Engineer: The starting design is a nanobody against a peptidase.

The target sequence is: MIASFRHKGLKKLYEQGDRSKIAADYADKIERILARLDQAADPADMDLPGYRLHGLKGDLKGFWSVTVSGNWRIIFRFDDGHADDVDLIDYH

The starting nanobody is: QVQLQESGGGLVQAGGSLRLSCAASGNVGGISNMGWYRQAPGKEREFVAGINEVRIGYADSVKGRFTISRDNAKNTVYLQMNSLKPEDTAVYYCAARHAVLLRFYWGQGTQVTVSS

Computed backbone of the complex, before any changes:
């Protein structure tokens, strides 16, 4: 399961199925990413075609990143069998 | 549709133990993940423990004190809470997730109160 979110719109989508805070063009992809992350045993389970899984550095050291579309990323930490601090960012 | 029913909450002294149960009913065939969240007054709901076919996970604040288990035949999840602290006082919610669909089911909650 996903233990925590930095992004409240993702939290509403995950906990309530509420898409109202998510851009419509990305909502289907974001739901698939969250569904996979919910099932993941470790970050490597997110290494799917087109996700471009990689670790982040600098201020986001300890986070992993997967691509939603364009510059948009879902980032997360992974600790003791669950994802933490899940966020949706515009990463240039 | 899935219904979740929690039980086993109550009042207990610090250092004591409680066991929570959550039974799932209805269209349970697609549920893969079950777990526990809690919400203290004035705070956001927080993850406590989760279980699926592959892994068990715990929040750092409960590791070593709480144990989650699951009876797949009964579609029931349990939370054994030992060495309880006043900080564990909250409404405990059972949660369940569909394996394929991003659907999330919540129980009504059960109160756990730990007195010093």
């Amino acid at each position: 399961m996903i233990a925590s979110f930095r992004h409240k719109g993702l939290k509403k989508l995950y906990e309530q199925g509420d898409r109202s805070k998510i851009a419509a063009d990305y909502a289907d992809k974001i739901e698939r990413i969250l569904a996979r992350l919910d099932q993941a045993a470790d970050p490597a389970d997110m290494d799917l075609p087109g996700y471009r899984l990689h670790g982040l550095k600098g201020d986001l050291k300890g986070f992993w990143s997967v691509t939603v579309s364009g510059n948009w990323r879902i980032i997360f930490r992974f600790d003791d069998g669950h994802a933490d601090d899940v966020d949706l960012i515009d990463y240039h | 549709q899935v219904q979740l029913q929690e039980s086993g909450g109550g009042l207990v002294q610090a250092g004591g133990s409680l066991r929570l149960s959550c039974a799932a009913s209805g269209n349970v065939g697609g549920i893969s993940n079950m777990g526990w969240y809690r919400q203290a007054p004035g705070k956001e709901r927080e993850f406590v423990a989760g279980i699926n076919e592959v892994r068990i996970g715990y929040a750092d604040s409960v590791k070593g004190r709480f144990t989650i288990s699951r009876d797949n035949a009964k579609n029931t999840v349990y939370l054994q809470m030992n060495s309880l602290k006043p900080e564990d006082t909250a409404v405990y919610y059972c949660a369940a997730r569909h394996a394929v669909l991003l659907r999330f089911y919540w129980g009504q909650g059960t109160q756990v109160t730990v007195s010093s």

How does it sit on the target?

Analyst: The predictions find no reliable placement for it. All structures and binding effects here are computed, not measured in a laboratory. Residues are numbered sequentially along each chain, without an antibody scheme. Each candidate is compared with the baseline, the best design so far.

Engineer: What does H98L in CDR3 do?

Analyst: It is computed to be neutral. Trading a polar ring for a hydrophobic leucine leaves the nanobody without a defined pose, so the baseline stays.

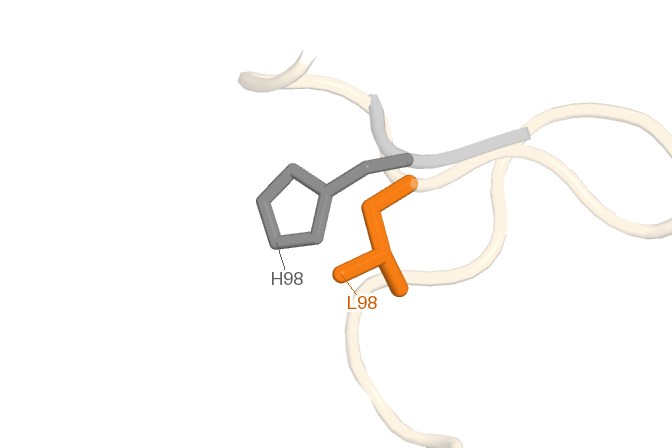
H98L, with no target residue near enough to draw; close-ups show old side chains in gray, new ones in orange and target residues in blue. Only one of the repeated predictions is pictured each time, with dashes for its possible hydrogen bonds; only those that persist from model to model count as bonds in the text.

Engineer: And N33S/M34T/N52T, across CDR1 and CDR2?

Analyst: Predicted binding is about the same. These small hydroxyl-bearing side chains do not settle the placement, and none is kept.

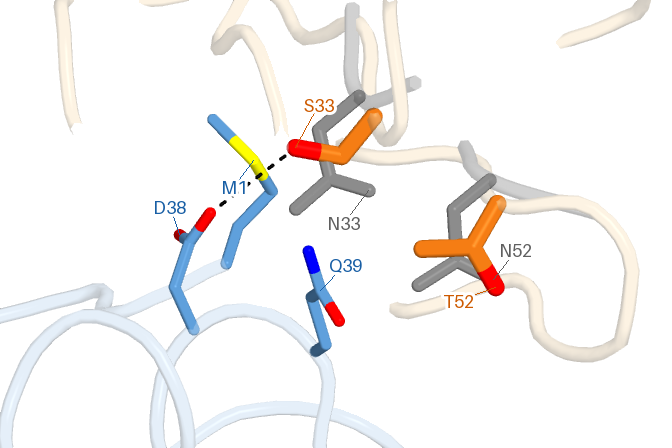
N33S and N52T, shown with target Met1, Asp38 and Gln39.

Engineer: What about S32A in CDR1?

Analyst: That is computed to make no real difference. The pose is uncertain with or without the hydroxyl, so there are no contacts to interpret.

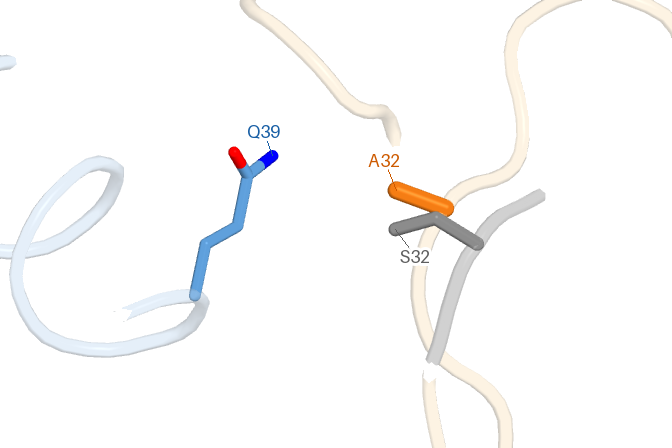
S32A, shown with target Gln39.

Engineer: How does V54R/F104N, in CDR2 and CDR3, fare?

Analyst: The candidate is expected to be neither a stronger nor a weaker binder. Two hydrophobic residues become polar, but no dependable pose emerges. The starting design remains the baseline.

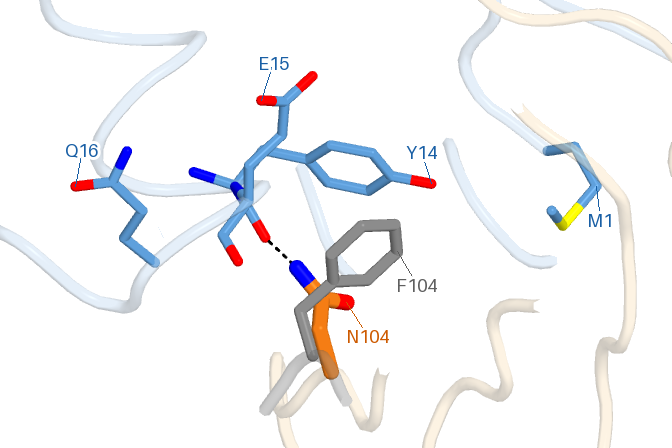
F104N, shown with target Met1, Tyr14, Glu15 and Gln16.

Engineer: What happens with L102F/F104N, both in CDR3?

Analyst: The pair is computed to be favorable and becomes the baseline. The nanobody now has a defined pose. Its Phe102 rests against target Leu13, Tyr14, Glu31, Leu34 and Ala35, while its Asn104 grazes Tyr14 and Glu15. A broad aromatic ring plausibly suits this largely hydrophobic patch between helices. F104N did not help alongside V54R, which points toward Phe102, though neither replacement is isolated.

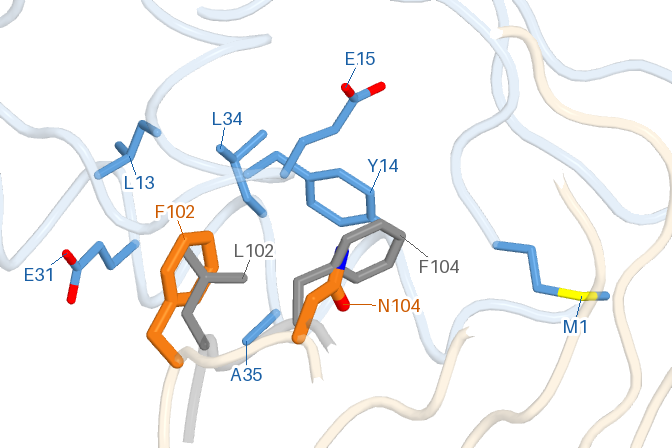
L102F and F104N, shown with target Leu13, Tyr14, Glu15, Glu31, Leu34 and Ala35.

Engineer: On that baseline, what does N33Y in CDR1 give?

Analyst: An expected weaker binder, so Asn33 stays. The asparagine hydrogen-bonds to target Asp38 and Gln39, whereas tyrosine lies against Met1 instead. The nanobody's Arg55 also gains contact with Met1, and its Arg97 shifts a hydrogen bond from the backbone of target Tyr14 to the side chain. The added packing apparently cannot make up for a compact amide that suits those polar partners.

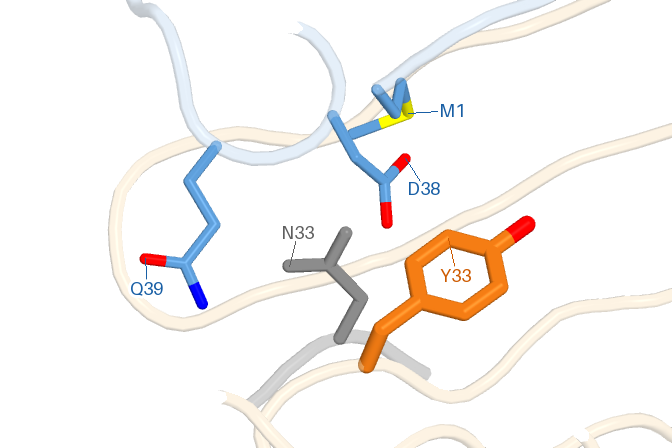
N33Y, shown with target Met1, Asp38 and Gln39.

Engineer: What about V54I/R55G/I56T in CDR2?

Analyst: This is computed to be strongly favorable, and all three are carried forward. Ile54 packs against target Ala41, which valine only brushed. Gly55 gives up arginine's packing on Ala41 and Gly81 and just grazes Met1. Thr56, like the isoleucine before it, makes only light contact around Met1 and Asp80.

Elsewhere, the nanobody's Tyr37 and Arg103 come to rest on target Glu15 and Gln16 respectively, and its Asn104 forms a backbone-to-backbone hydrogen bond with Glu15. Its Ser32 and Tyr58 lose hydrogen bonds to target Gln39 and His82. A less bulky CDR2 may let the whole nanobody seat better, but no single replacement can take the credit.

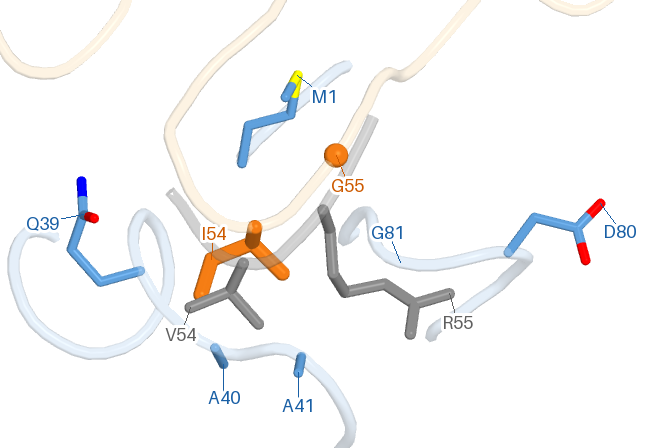
V54I and R55G, shown with target Met1, Gln39, Ala41, Asp80 and Gly81.

Engineer: How does G50A, at the base of CDR2, come out?

Analyst: It is expected to be a much weaker binder and is dropped. Both residues only skim target Met1, yet the nanobody's Asn33 loses its hydrogen bond to Gln39 and its Arg103 leaves Gln16. Its Asp60 moves away from the like-charged target Asp79, evidently without compensating. The extra methyl may disturb how the loops sit.

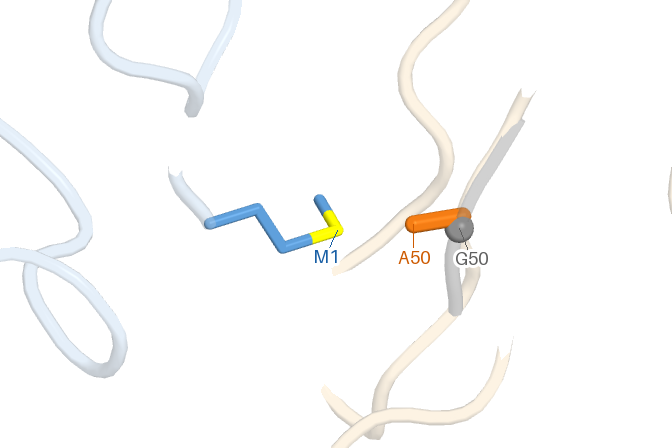
G50A, shown with target Met1.

Engineer: And S32A/I51T, in CDR1 and CDR2?

Analyst: Together they are computed to be very unfavorable, so the baseline holds. Position 32 still brushes target Gln39, and position 51 brushes Met1. Farther away, the nanobody's Tyr37 and Arg103 lose their packing on Glu15 and Gln16. Asn104 now binds the Glu15 backbone through its side chain instead of its own backbone, and Arg97 gains a hydrogen bond to target Tyr14. Isoleucine at 51 usually faces a nanobody's core, so threonine might loosen CDR2. But S32A looked neutral only when there was no pose to lose, so either could be responsible.

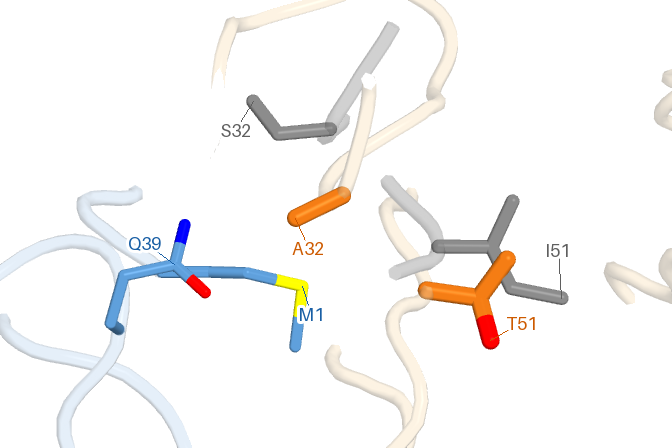
S32A and I51T, shown with target Met1 and Gln39.

Engineer: What does E53D in CDR2 do?

Analyst: The candidate is expected to be a stronger binder and becomes the baseline. Neither acid makes a lasting contact with the target. The nanobody's Asp60 no longer sits near target Asp79, and its Lys63 loses a salt bridge to that same residue. Less repulsion might help, but G50A also separated those aspartates, so the contacts do not fully explain the gain.

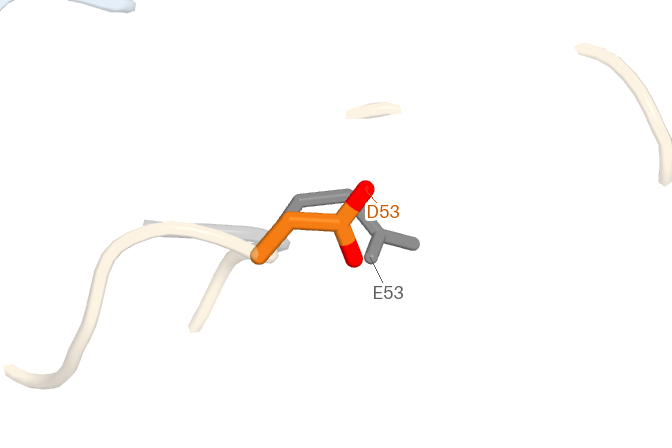
E53D, with no target residue near enough to draw.

Engineer: What about I54R, next door?

Analyst: It is computed to be unfavorable, and Ile54 stays. Isoleucine packs against target Gln39 and Ala41. Arginine keeps the Ala41 contact, hydrogen-bonds to the Gln39 backbone and forms a salt bridge with Asp45. Those polar contacts may not repay the cost of desolvating and ordering a long, charged side chain.

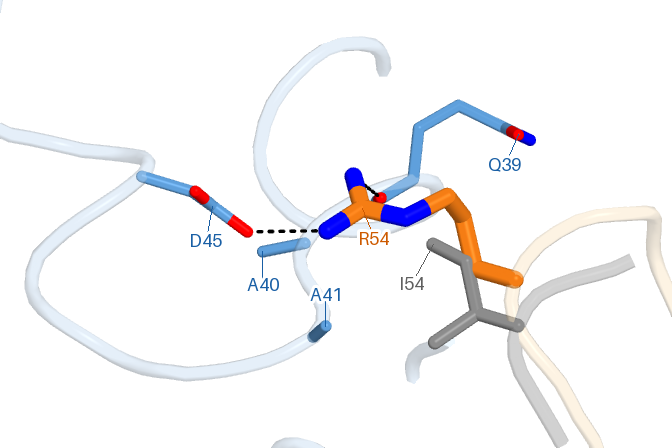
I54R, shown with target Gln39, Ala40, Ala41 and Asp45.

Engineer: And when it is combined with a CDR1 replacement, as V28T/I54R?

Analyst: A weaker binder is expected, so neither is kept. Position 28 has no persistent target contact either way. Arg54 again reaches target Asp45 and the Gln39 backbone, but here it does not pack on Ala41. The nanobody's Tyr58 regains a backbone hydrogen bond with target His82, apparently too little to offset the changes.

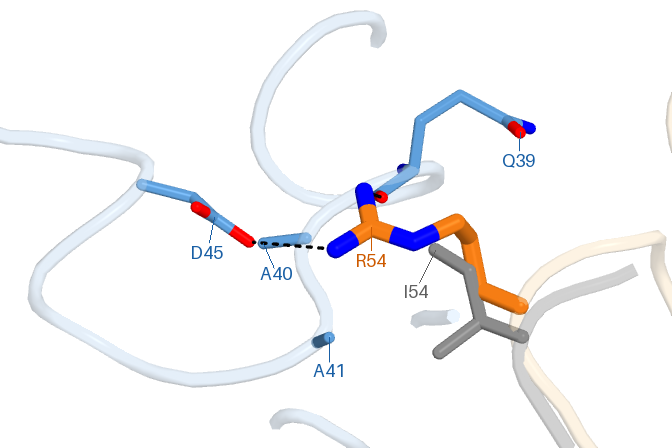
I54R, shown with target Gln39, Ala40, Ala41 and Asp45.

Engineer: How does F102I/N104F in CDR3 fare?

Analyst: It is computed to be highly unfavorable and is set aside. The pose becomes uncertain, taking with it Phe102's packing between the target helices and Asn104's contacts with target Glu15. This resembles the start, which also had an aliphatic residue at 102 and phenylalanine at 104. It supports the Phe102 and Asn104 pair without separating their roles.

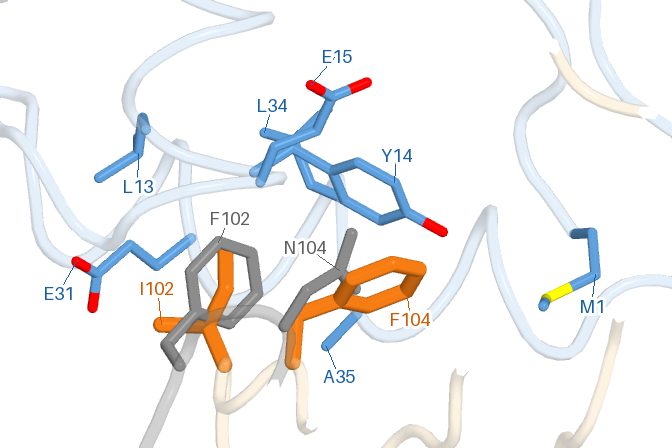
F102I and N104F, shown with target Leu13, Tyr14, Glu15, Glu31, Leu34 and Ala35.

Engineer: What comes of S32N/R97V/R103Y, in CDR1 and CDR3?

Analyst: The candidate is expected to be a far weaker binder, and the baseline stands. No reliable placement survives. In the baseline, Arg97 forms a salt bridge with target Asp38, packs against Tyr14 and hydrogen-bonds to its backbone. Valine has neither the reach nor the charge for that. Arg103's packing on Gln16 and Ser32's light touch on Gln39 go too, so the blame cannot be assigned to one replacement.

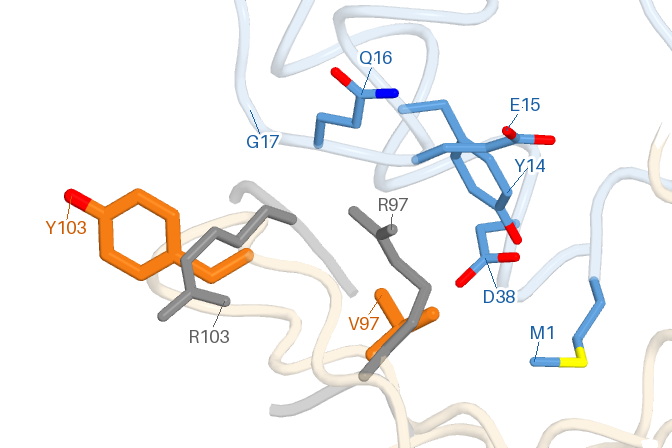
R97V and R103Y, shown with target Tyr14, Glu15, Gln16 and Asp38.

Engineer: What about S32R by itself?

Analyst: That is computed to be very unfavorable, so Ser32 stays. Serine only grazes target Gln39, yet with arginine the pose is no longer dependable. A large, charged residue may disturb CDR1 beside the hydrogen-bonding Asn33, though without a pose that is a guess.

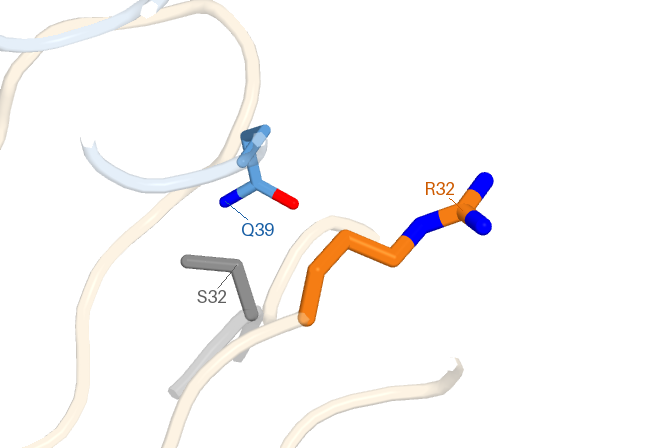
S32R, shown with target Gln39.

Engineer: And V28T by itself?

Analyst: It is expected to be a weaker binder and is not adopted. Neither valine nor threonine holds a contact with the target, so the interface offers no explanation.

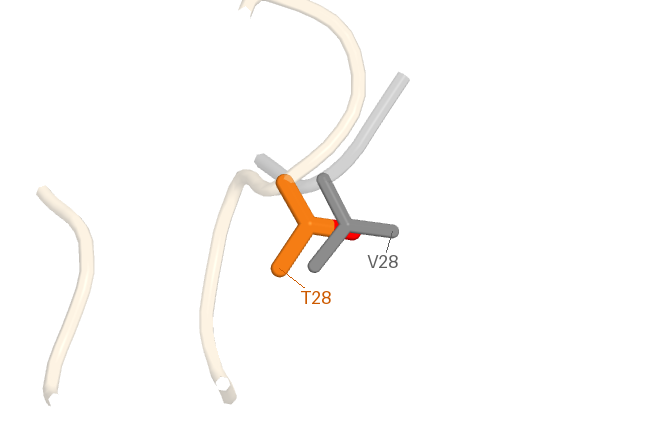
V28T, with no target residue near enough to draw.

Engineer: What does G29Y/I54R, in CDR1 and CDR2, give?

Analyst: The pair is computed to be unfavorable, leaving the baseline unchanged. Tyr29, like glycine, stays off the target. Arg54 contacts target Ala41, Asp45 and the Gln39 backbone, and the nanobody's Ser32 gains a hydrogen bond to Gln39. However, its Arg103 leaves Gln16, and Asn104 loses its backbone bond with Glu15. I54R is already unfavorable alone, so the part played by Tyr29 is unclear.

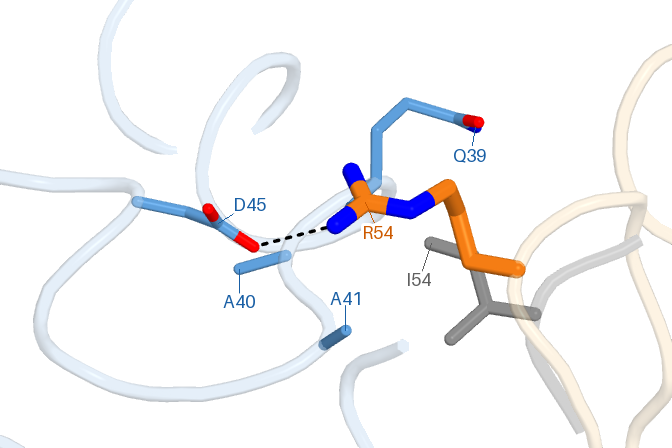
I54R, shown with target Gln39, Ala40, Ala41 and Asp45.

Engineer: How about R103K in CDR3?

Analyst: A much weaker binder is expected, and Arg103 is retained. Arginine packs against target Gln16, while lysine finds no stable partner, and the neighboring Asn104 loses its backbone bond with target Glu15. Both residues are positive, so charge alone is not enough. Arginine's longer reach and flat guanidinium group probably help hold this stretch against the target.

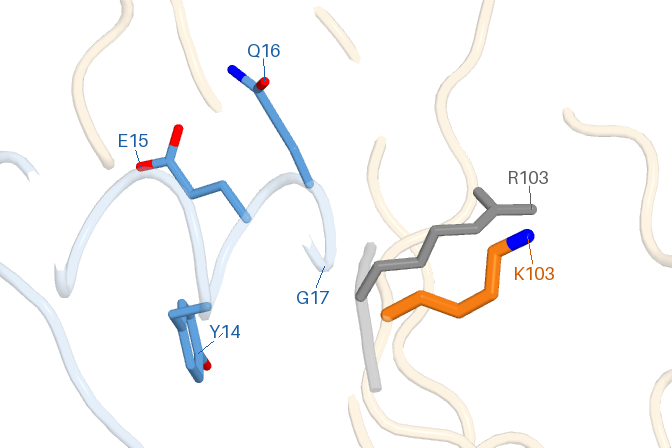
R103K, shown with target Tyr14, Glu15, Gln16 and Gly17.

Engineer: And S32R/I54R/H98L, with one replacement in each CDR?

Analyst: It is computed to be strongly unfavorable and is not kept. There is a pose this time, with Arg32 against target Gln39. Arg54 packs on Ala41 and pairs with Asp45 but lacks isoleucine's packing on Gln39. Position 98 stays clear of the target, and the nanobody's Glu44 switches its salt bridge from target Lys8 to Lys11. These contacts do not explain so large a loss, but each arginine replacement is also unfavorable alone.

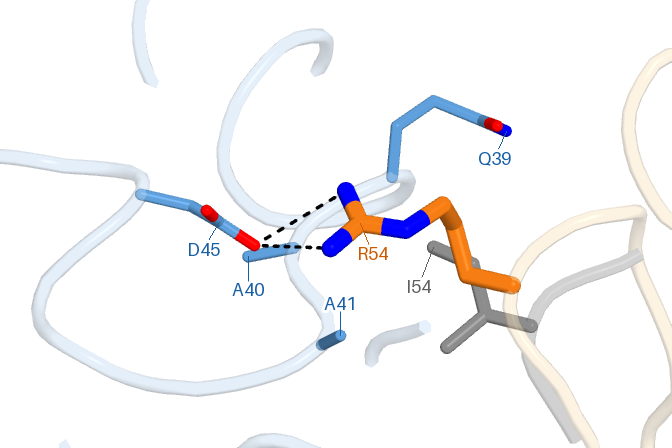
I54R, shown with target Gln39, Ala40, Ala41 and Asp45.

Engineer: Which design is best overall?

Analyst: The one carrying E53D/V54I/R55G/I56T/L102F/F104N. It is expected to be a far stronger binder than the start, and its interface is predicted with confidence.

Its sequence is: QVQLQESGGGLVQAGGSLRLSCAASGNVGGISNMGWYRQAPGKEREFVAGINDIGTGYADSVKGRFTISRDNAKNTVYLQMNSLKPEDTAVYYCAARHAVLFRNYWGQGTQVTVSS

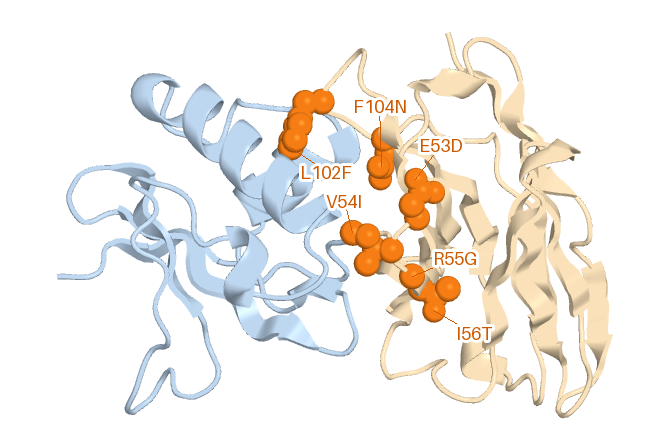
The whole final complex, with the target pale blue, the nanobody pale orange and side chains that differ from the start as orange spheres.

Engineer: What does this target want from a binder?

Analyst: The predictions favor a CDR3 that grips the target's helices. An aromatic Phe102, paired with Asn104, covers the patch of target Leu13, Tyr14, Glu31, Leu34 and Ala35. Arg97 supplies the length and charge to span Tyr14 and Asp38. Arg103 lies on Gln16, and Asn104 bonds backbone to backbone with Glu15.

In the other loops, they favor a compact amide at 33 for target Asp38 and Gln39, and a hydrophobic Ile54 against Gln39 and Ala41, accompanied by the small Gly55 and Thr56. Asn52 rests on target Met1, and aspartate is preferred to glutamate at 53.

The framework contributes too, although these contacts are not probed by replacement. Tyr37 and Trp106 pack against target Glu15, Phe47 meets Ala3, and Arg45 makes a backbone hydrogen bond with Lys11. Glu44 and Lys63 form salt bridges with target Lys8 and Asp80 respectively.

The predictions argue against arginine at 32 or 54, tyrosine at 33, lysine at 103, and an aliphatic residue at 102 combined with phenylalanine at 104. They also favor keeping Val28, Gly50 and the combination of Ser32 and Ile51, even though these have little or no contact with the target.